# Fitting a minibinder to Replication factor A protein 3

A phenylalanine one residue from the end of the chain lies among leucines on Replication factor A protein 3 from Chloropicon, the target of this 86-residue minibinder. All structures and outcomes here are computed predictions, not laboratory measurements.

Target sequence: MESGMDCSEPTPRVNYDIMQRYIGRKVRLVCKVEEWSGDSLKASTCDGQTVFIKPKQGSQYDTQFVEIEGVVENNTTVQEESYTAFGDSFDMQNYNKLCELSNGPVQELFL

Starting binder: GKIDVMIPGLNKYLFKVKKEDYIKVKKNMLKEHYKKVGKKLDAKSKKDKDGSYIIEVDVSNYKKYYDDDKNNMLVFLILSIAKILQ

Backbone model:
């Protein structure tokens, strides 16, 4: 149970490639909703790969783009802890550049 | 780390910065953008609940001076911030 810790620990912003470094850890992942069944979200990442999100109870992914904050369970699966709706227009290519910067040459700049 | 970045749509970049860094970050962003583009950066600021500041940049009028790949505006602004905060 994740109880009580609302601290300023870094939660890395990832694309699919970077996500592979964080199995077992909490990340931020922006998803393009491809198929939503209520039980599982099939989504595309900003670097063009397919992932599956296990929803938190009560989550409704009713916009085309969502940011998932969650724990990476394996190479393709994230367990959602929370999400933010990003609407139906989002620049995934630009976000991918942000992912690469925040996990690369200026990584220490980011929270 | 010192900043967070949010891009909630197509036309706004939000830069969350610590209170102690806010003035120098905002001044440097405005200066570097003006040097590159020759136009004043459309930036507004608000104080967040935790005492930090959010610098909100409306990017809609500057897209023609940048491109998505080689001359990306978000990358430019982030690297400008990195240069001053190291």
């Amino acid at each position: 149970m994740e109880s009580g810790m609302d601290c300023s620990e870094p939660t890395p912003r990832v694309n699919y490639d970077i996500m592979q470094r964080y199995i077992g850890r909490k990340v931020r992942l922006v998803c393009k909703v491809e198929e939503w069944s209520g039980d599982s979200l099939k989504a595309s990442t900003c670097d063009g790969q397919t992932v599956f999100i296990k929803p938190k109870q009560g989550s409704q992914y009713d916009t085309q783009f969502v940011e998932i904050e969650g724990v990476v369970e394996n190479n393709t699966t994230v367990q959602e802890e929370s999400y933010t709706a990003f609407g139906d227009s989002f620049d995934m290519q630009n976000y991918n550049k942000l992912c690469e910067l925040s996990n690369g040459p200026v990584q220490e700049l980011f929270l | 780390g010192k900043i967070d970045v949010m891009i909630p749509g197509l036309n706004k970049y939000l830069f969350k910065v610590k209170k102690e860094d806010y003035i120098k970050v905002k001044k440097n962003m405005l200066k570097e953008h003006y040097k590159k583009v020759g136009k004043k950066l459309d930036a507004k600021s608000k104080k967040d609940k935790d005492g930090s500041y959010i610098i909100e940049v409306d990017v809609s009028n500057y897209k023609k001076y940048y491109d998505d790949d080689k001359n990306n505006m978000l990358v430019f602004l982030i690297l400008s911030i990195a240069k001053i905060l190291q």

That phenylalanine, target Phe110, meets binder Ile3, Val5 and Ile78. Each round alters the running best, initially this starting design. Substitutions always belong to the binder.

## The hydrophobic patch and the arginines

Is Val5Tyr with Asp68Gln a favorable change for binding? No, it is predicted to be highly unfavorable. Val5, in the first strand, rests against target Leu98 and Phe110, while loop residue Asp68 only grazes target Gln93 and Lys97. The variant cannot be placed reliably. Tyrosine may be too bulky for the valine's niche, though neither substitution is tested alone.

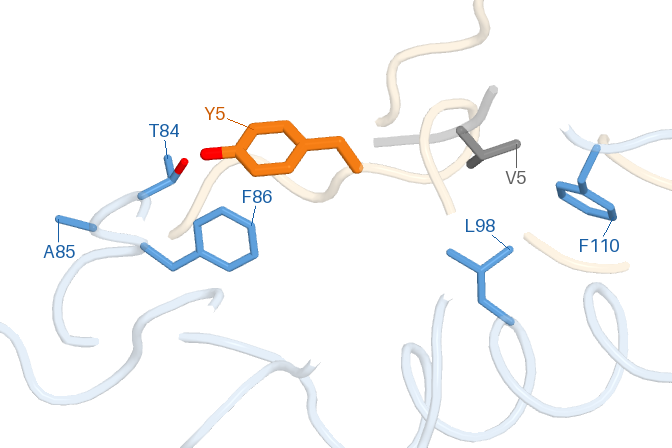
Val5Tyr overlaid on the earlier pose near target Leu98 and Phe110, with the old side chain gray, the new one orange and target residues blue. Throughout, dashed lines are the polar contacts of just the one model drawn; a bond that most other predictions lack is treated as absent in the text.

Do Tyr13Leu, Leu74Phe and Val75Thr make a better or a worse binder? A worse one, as modelled. Position 13 loses its hydrogen bond to target Asn94. In the second helix, Phe74 extends beyond Asn94 to target Lys97, Leu98 and Leu101, but Thr75 nearly lets go of Lys97 and Leu101. The ring's wider reach apparently fails to repay the losses.

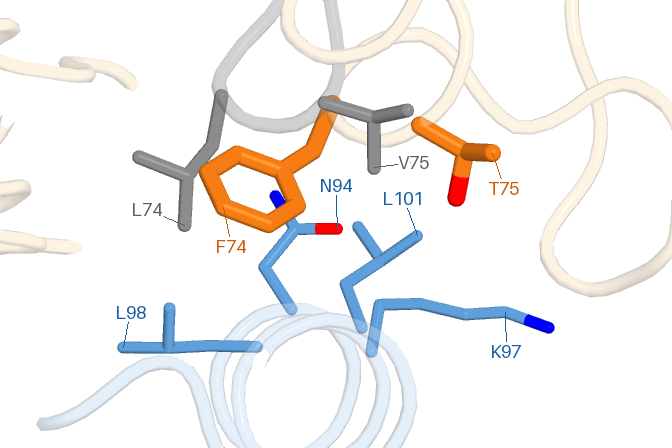
Leu74Phe and Val75Thr beside target Asn94, Lys97, Leu98 and Leu101.

With Lys26Ile and Leu41Ile, is binding tightened or loosened? Greatly loosened, the prediction says. Neither position holds the target before or after. Elsewhere, binder Lys63 gains a salt bridge to target Asp91, but binder Ile3, Ile7 and Ile81 lose hydrophobic contacts, suggesting an indirect effect through the fold.

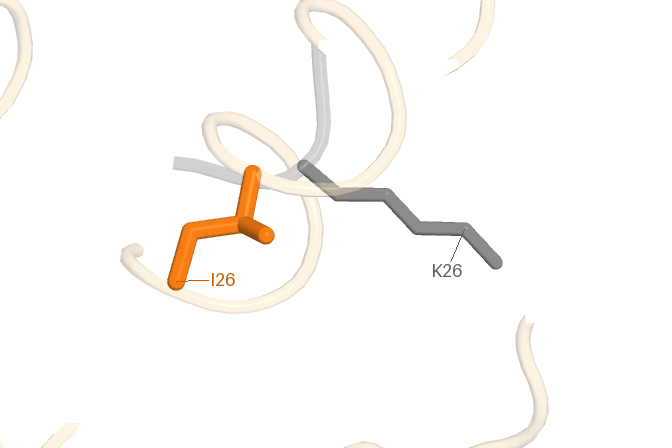
Lys26Ile, with no target residue close enough to draw.

Do Asp4Asn and Leu74Asn help or harm? They harm predicted binding severely, leaving no dependable pose. Asp4 forms salt bridges with target Arg13 and Arg28, and Leu74 lies against target Asn94. Asparagine removes the charge of one and the hydrophobic surface of the other, and either loss could be responsible.

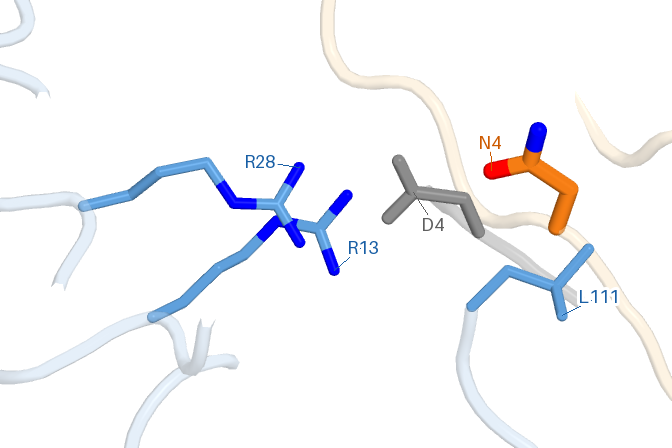
Asp4Asn with target Arg13, Arg28 and Leu111.

## The loop at target Asp91 and the supporting scaffold

If Leu10Lys is the only difference from the running best, does binding stay the same? No, it is predicted to increase, and the substitution is kept. Leucine contacts target Ser89, Phe90 and Asp91, whereas lysine settles against Asp91 alone. The pose shifts, and binder Gly1 gains backbone hydrogen bonds to target Cys7 and Leu111. A positive side chain plausibly suits the acidic neighbor, although no salt bridge appears.

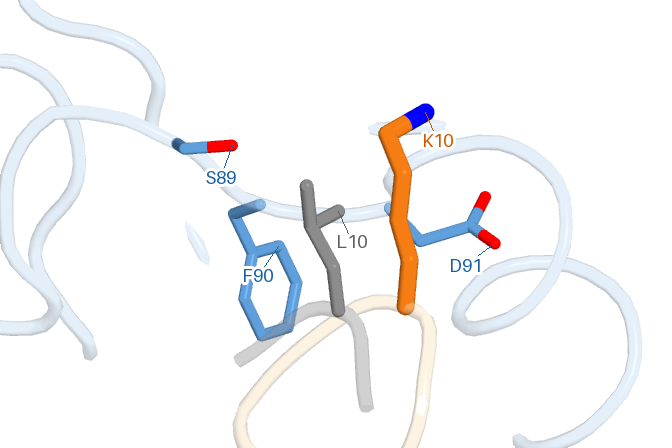
Leu10Lys beside target Ser89, Phe90 and Asp91.

Is Ala43Leu with Lys44Asp a favorable change? Yes, it is computed to be, and both join Lys10 in the running best. These third-strand positions make no lasting target contact in either form, and binder Gly1 loses its bond to target Leu111. The contacts do not explain the gain.

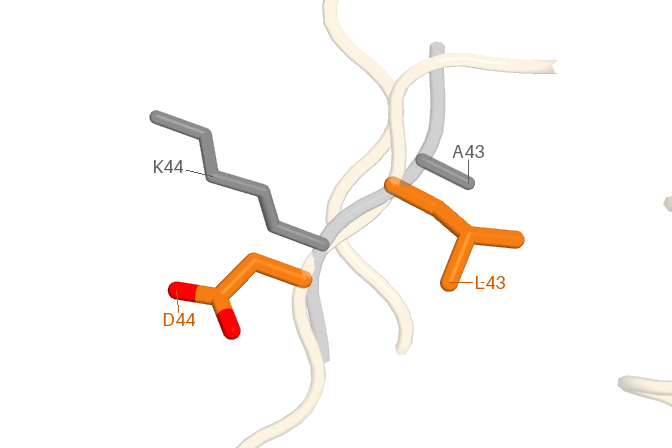
Ala43Leu and Lys44Asp, with no target residue within drawing range.

## Around the target's two ends

Do Tyr13Leu, Ile54Val and Ala82Ile give a better or a worse binder? The prediction is a worse one. Ile82 adds target Leu109 to alanine's contact with target Val106. However, Leu13 cannot hydrogen-bond to target Asn94 as tyrosine does, the shorter Val54 loses target Met5, and the pose moves. Both rounds containing Tyr13Leu fare worse, hinting that the hydroxyl matters.

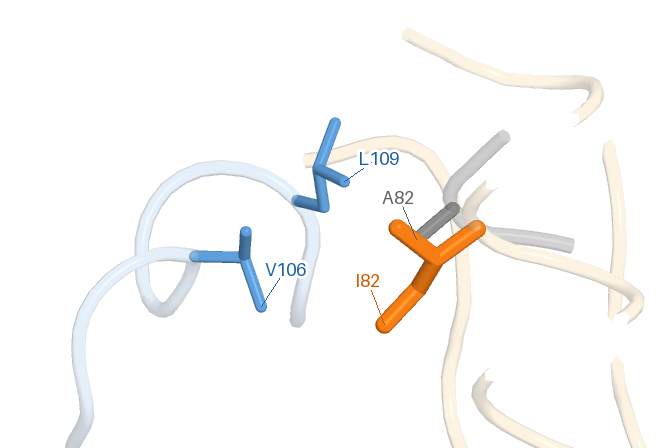
Ala82Ile beside target Val106 and Leu109.

Do Tyr34Glu and Asn61Asp tighten or loosen binding? They loosen it, by the look of the model. Both add negative charge at positions that stay off the target, and binder Gly1 even regains its bond to target Leu111, so the interface offers no explanation.

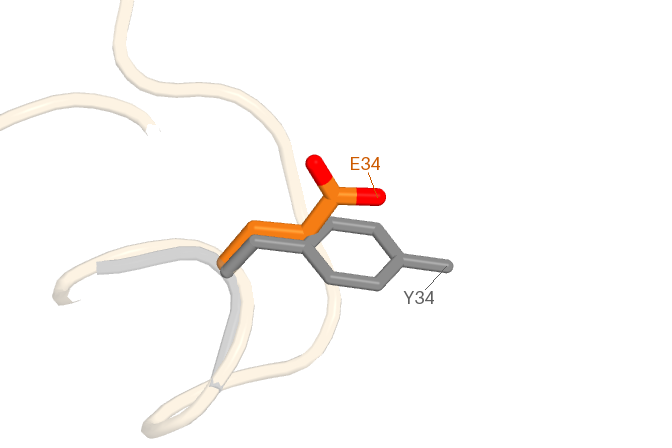
Tyr34Glu, with no target residue near enough to show.

Do Leu14Tyr, Lys16Tyr and Glu56Gln help or harm? Neither, really: predicted binding is about the same, and the running best stands. Tyr14 loses leucine's contact with target Met5. Tyr16 gives up lysine's hold on target Met5 and Cys7 and merely brushes target Ser3, while position 56 stays unengaged. These second-strand contacts seem dispensable in this combination.

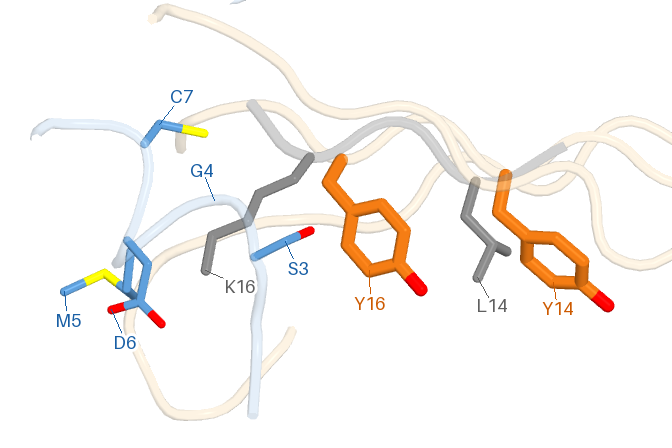
Lys16Tyr and Leu14Tyr near the target stretch from Ser3 to Cys7.

With only Ile23Asp and Ser60Asp added, does binding remain the same? No, it is expected to fall steeply. Neither position engages the target before or after, though binder Ile7 loses contact with target Asn94. Aspartate might disturb the first helix at position 23, but the contacts leave the cause unclear.

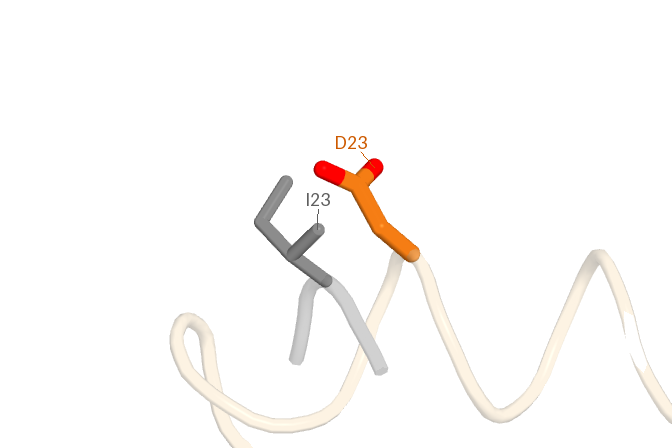
Ile23Asp, with no target residue close enough to appear.

Is Asp48Asn with Ala82Gln favorable? No, it is strongly unfavorable in the prediction. Position 48 loses a faint touch on target Met5, and binder Asp4 and Lys16 also stop packing against that residue. Gln82 keeps target Val106 and reaches target Leu109, but its polar amide may suit these greasy partners poorly.

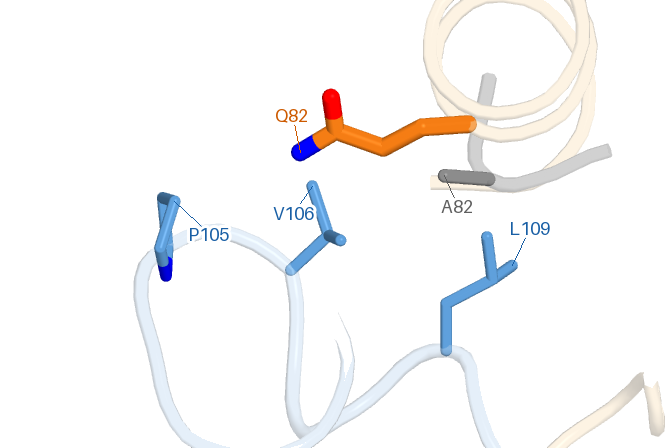
Ala82Gln beside target Pro105, Val106 and Leu109.

## The binder's first two strands and their connecting loop

Do Lys10Leu and Lys46Leu make the binder better or worse? Far worse, as computed, with no trustworthy placement on the target. In the running best, Lys10 only skims target Ser89 and Asp91, and Lys46 has no stable target partner. The result agrees with the earlier preference for lysine at position 10, though Lys46Leu may contribute.

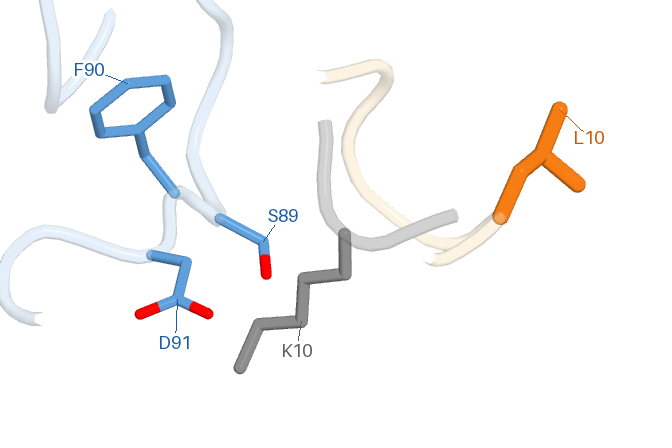
Lys10Leu overlaid on the earlier pose beside target Ser89, Phe90 and Asp91.

With Pro8Lys, Ile23Asp and Ser60Asp, is binding tightened or loosened? Tightened, according to the model, and all three are carried forward. Pro8 grazes target Phe90, while none of the new residues holds the target. Binder Met6 gains contact with Phe90, and binder Gly1 and Asp4 gain hydrogen bonds to the target backbone. The two aspartates alone fare badly on the same running best, so Pro8Lys makes the difference here, perhaps because removing proline lets the first strand settle.

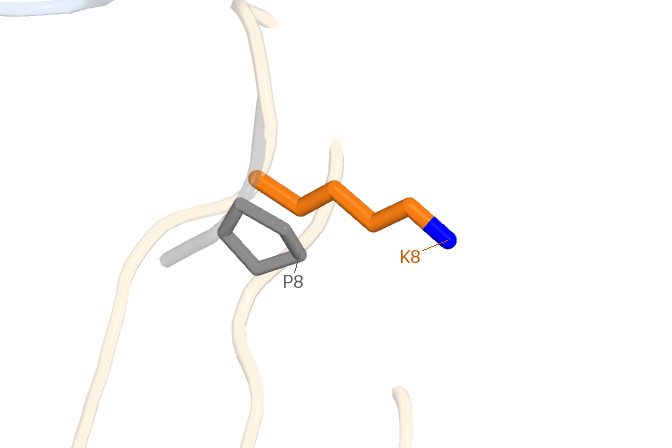
Pro8Lys, with no target residue in drawing range.

Do Phe15Asp and Lys16Met help or harm? They do great harm to predicted binding, and no reliable pose emerges. Methionine lacks the amine with which Lys16 can bond to target Met5's backbone, yet losing that lysine is tolerated in the round with Lys16Tyr. Suspicion therefore leans toward replacing Phe15, which hardly meets the target but may support the fold.

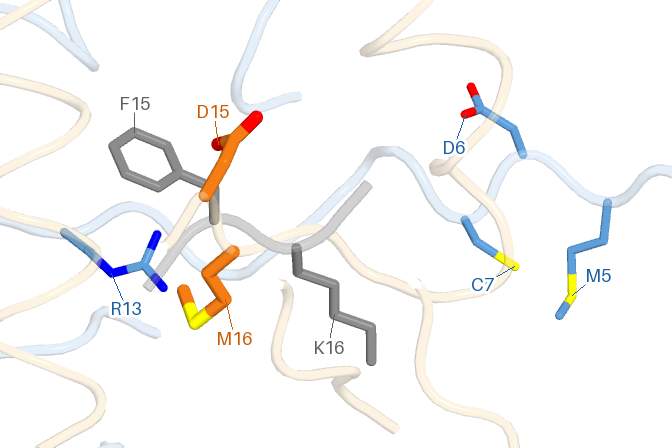
Lys16Met and Phe15Asp with target Met5, Asp6, Cys7 and Arg13.

If Leu14Ala is the sole difference, does binding stay the same? No, it is predicted to drop sharply. Alanine loses leucine's contact with target Met5, the pose shifts, and binder Gly1 and Asp4 lose contacts along target Met5 to Cys7. Since Tyr14 also loses Met5 in a variant that stays comparable, bulk here may matter more than that particular contact.

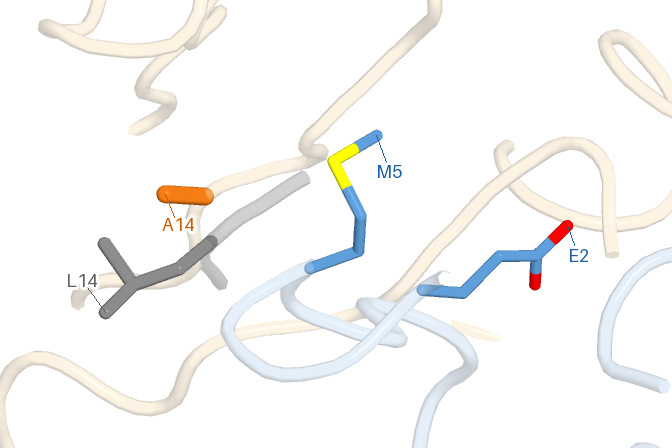
Leu14Ala near target Glu2 and Met5.

Are Asp4Tyr, Met6Gly and Lys10Trp favorable together? No, they are modelled as very unfavorable. Tyr4 forfeits the salt bridges to target Arg13 and Arg28. Gly6 abandons methionine's packing against target Met5, Arg13, Phe86, Phe90 and Tyr95. Trp10 trades a hydrogen bond to target Phe90's backbone for one to target Ser89. Lost charge pairing and lost packing are both plausible causes.

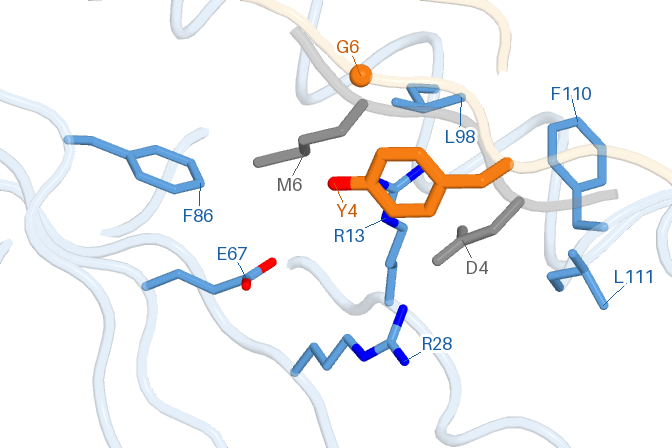
Asp4Tyr and Met6Gly with target Arg13, Arg28, Phe86 and Leu111.

Does Gly9Arg make a better or a worse binder? A much worse one in the prediction, without a credible pose. Gly9 forms a backbone hydrogen bond with target Asp91. Arginine might seem suited to that acid, but the loop probably needs glycine's small size or unusual backbone angles.

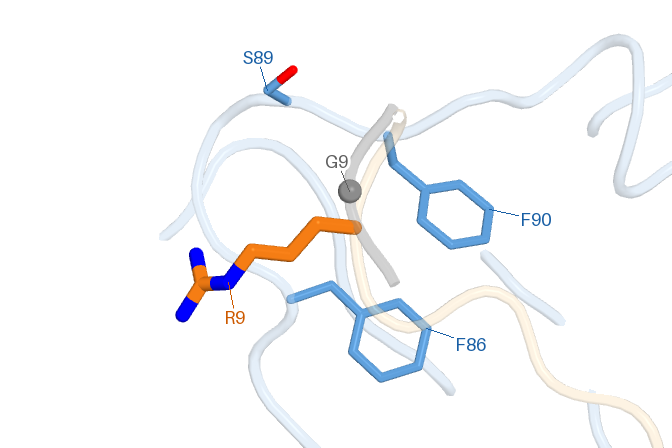
Gly9Arg overlaid on the earlier pose near target Phe86, Ser89 and Phe90.

## The whole interface

The overall best design carries Pro8Lys, Leu10Lys, Ile23Asp, Ala43Leu, Lys44Asp and Ser60Asp, and is predicted to bind far better than the start.

Final binder: GKIDVMIKGKNKYLFKVKKEDYDKVKKNMLKEHYKKVGKKLDLDSKKDKDGSYIIEVDVDNYKKYYDDDKNNMLVFLILSIAKILQ

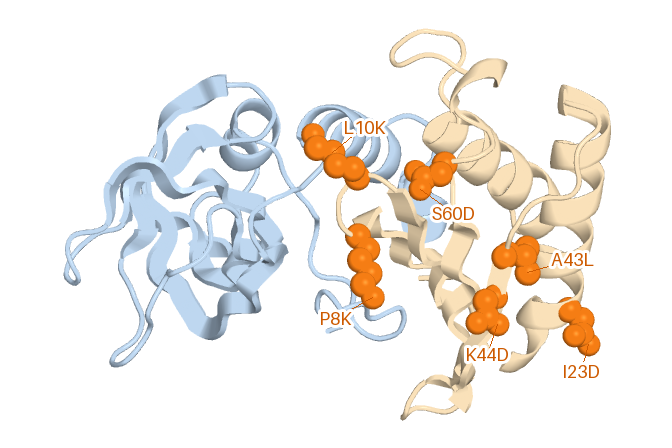
The final complex, with the target pale blue, the binder pale orange and side chains that differ from the start as orange spheres.

What does this target want from a binder? The predictions favor an extended opening segment whose backbone bonds to target Leu109 and Leu111, with an acid at binder position 4 facing target Arg13 and Arg28. Hydrophobic binder residues 3, 5, 75 and 78 cover the patch around target Leu101 and Phe110, while 6 and 7 cover target Phe90 and Tyr95. Much of this rests on modelled contacts and combined substitutions.

The cleaner comparisons favor binder glycine at 9, lysine over leucine at 10, a bulky residue at 14 and, alongside Asp23 and Asp60, lysine over proline at 8. The predictions discourage combinations that crowd position 5, neutralize 4, strip 6, or put polar residues at 15, 74 or 75. Extra contacts alone do not ensure better predicted binding, and substitutions away from the interface can move it in either direction.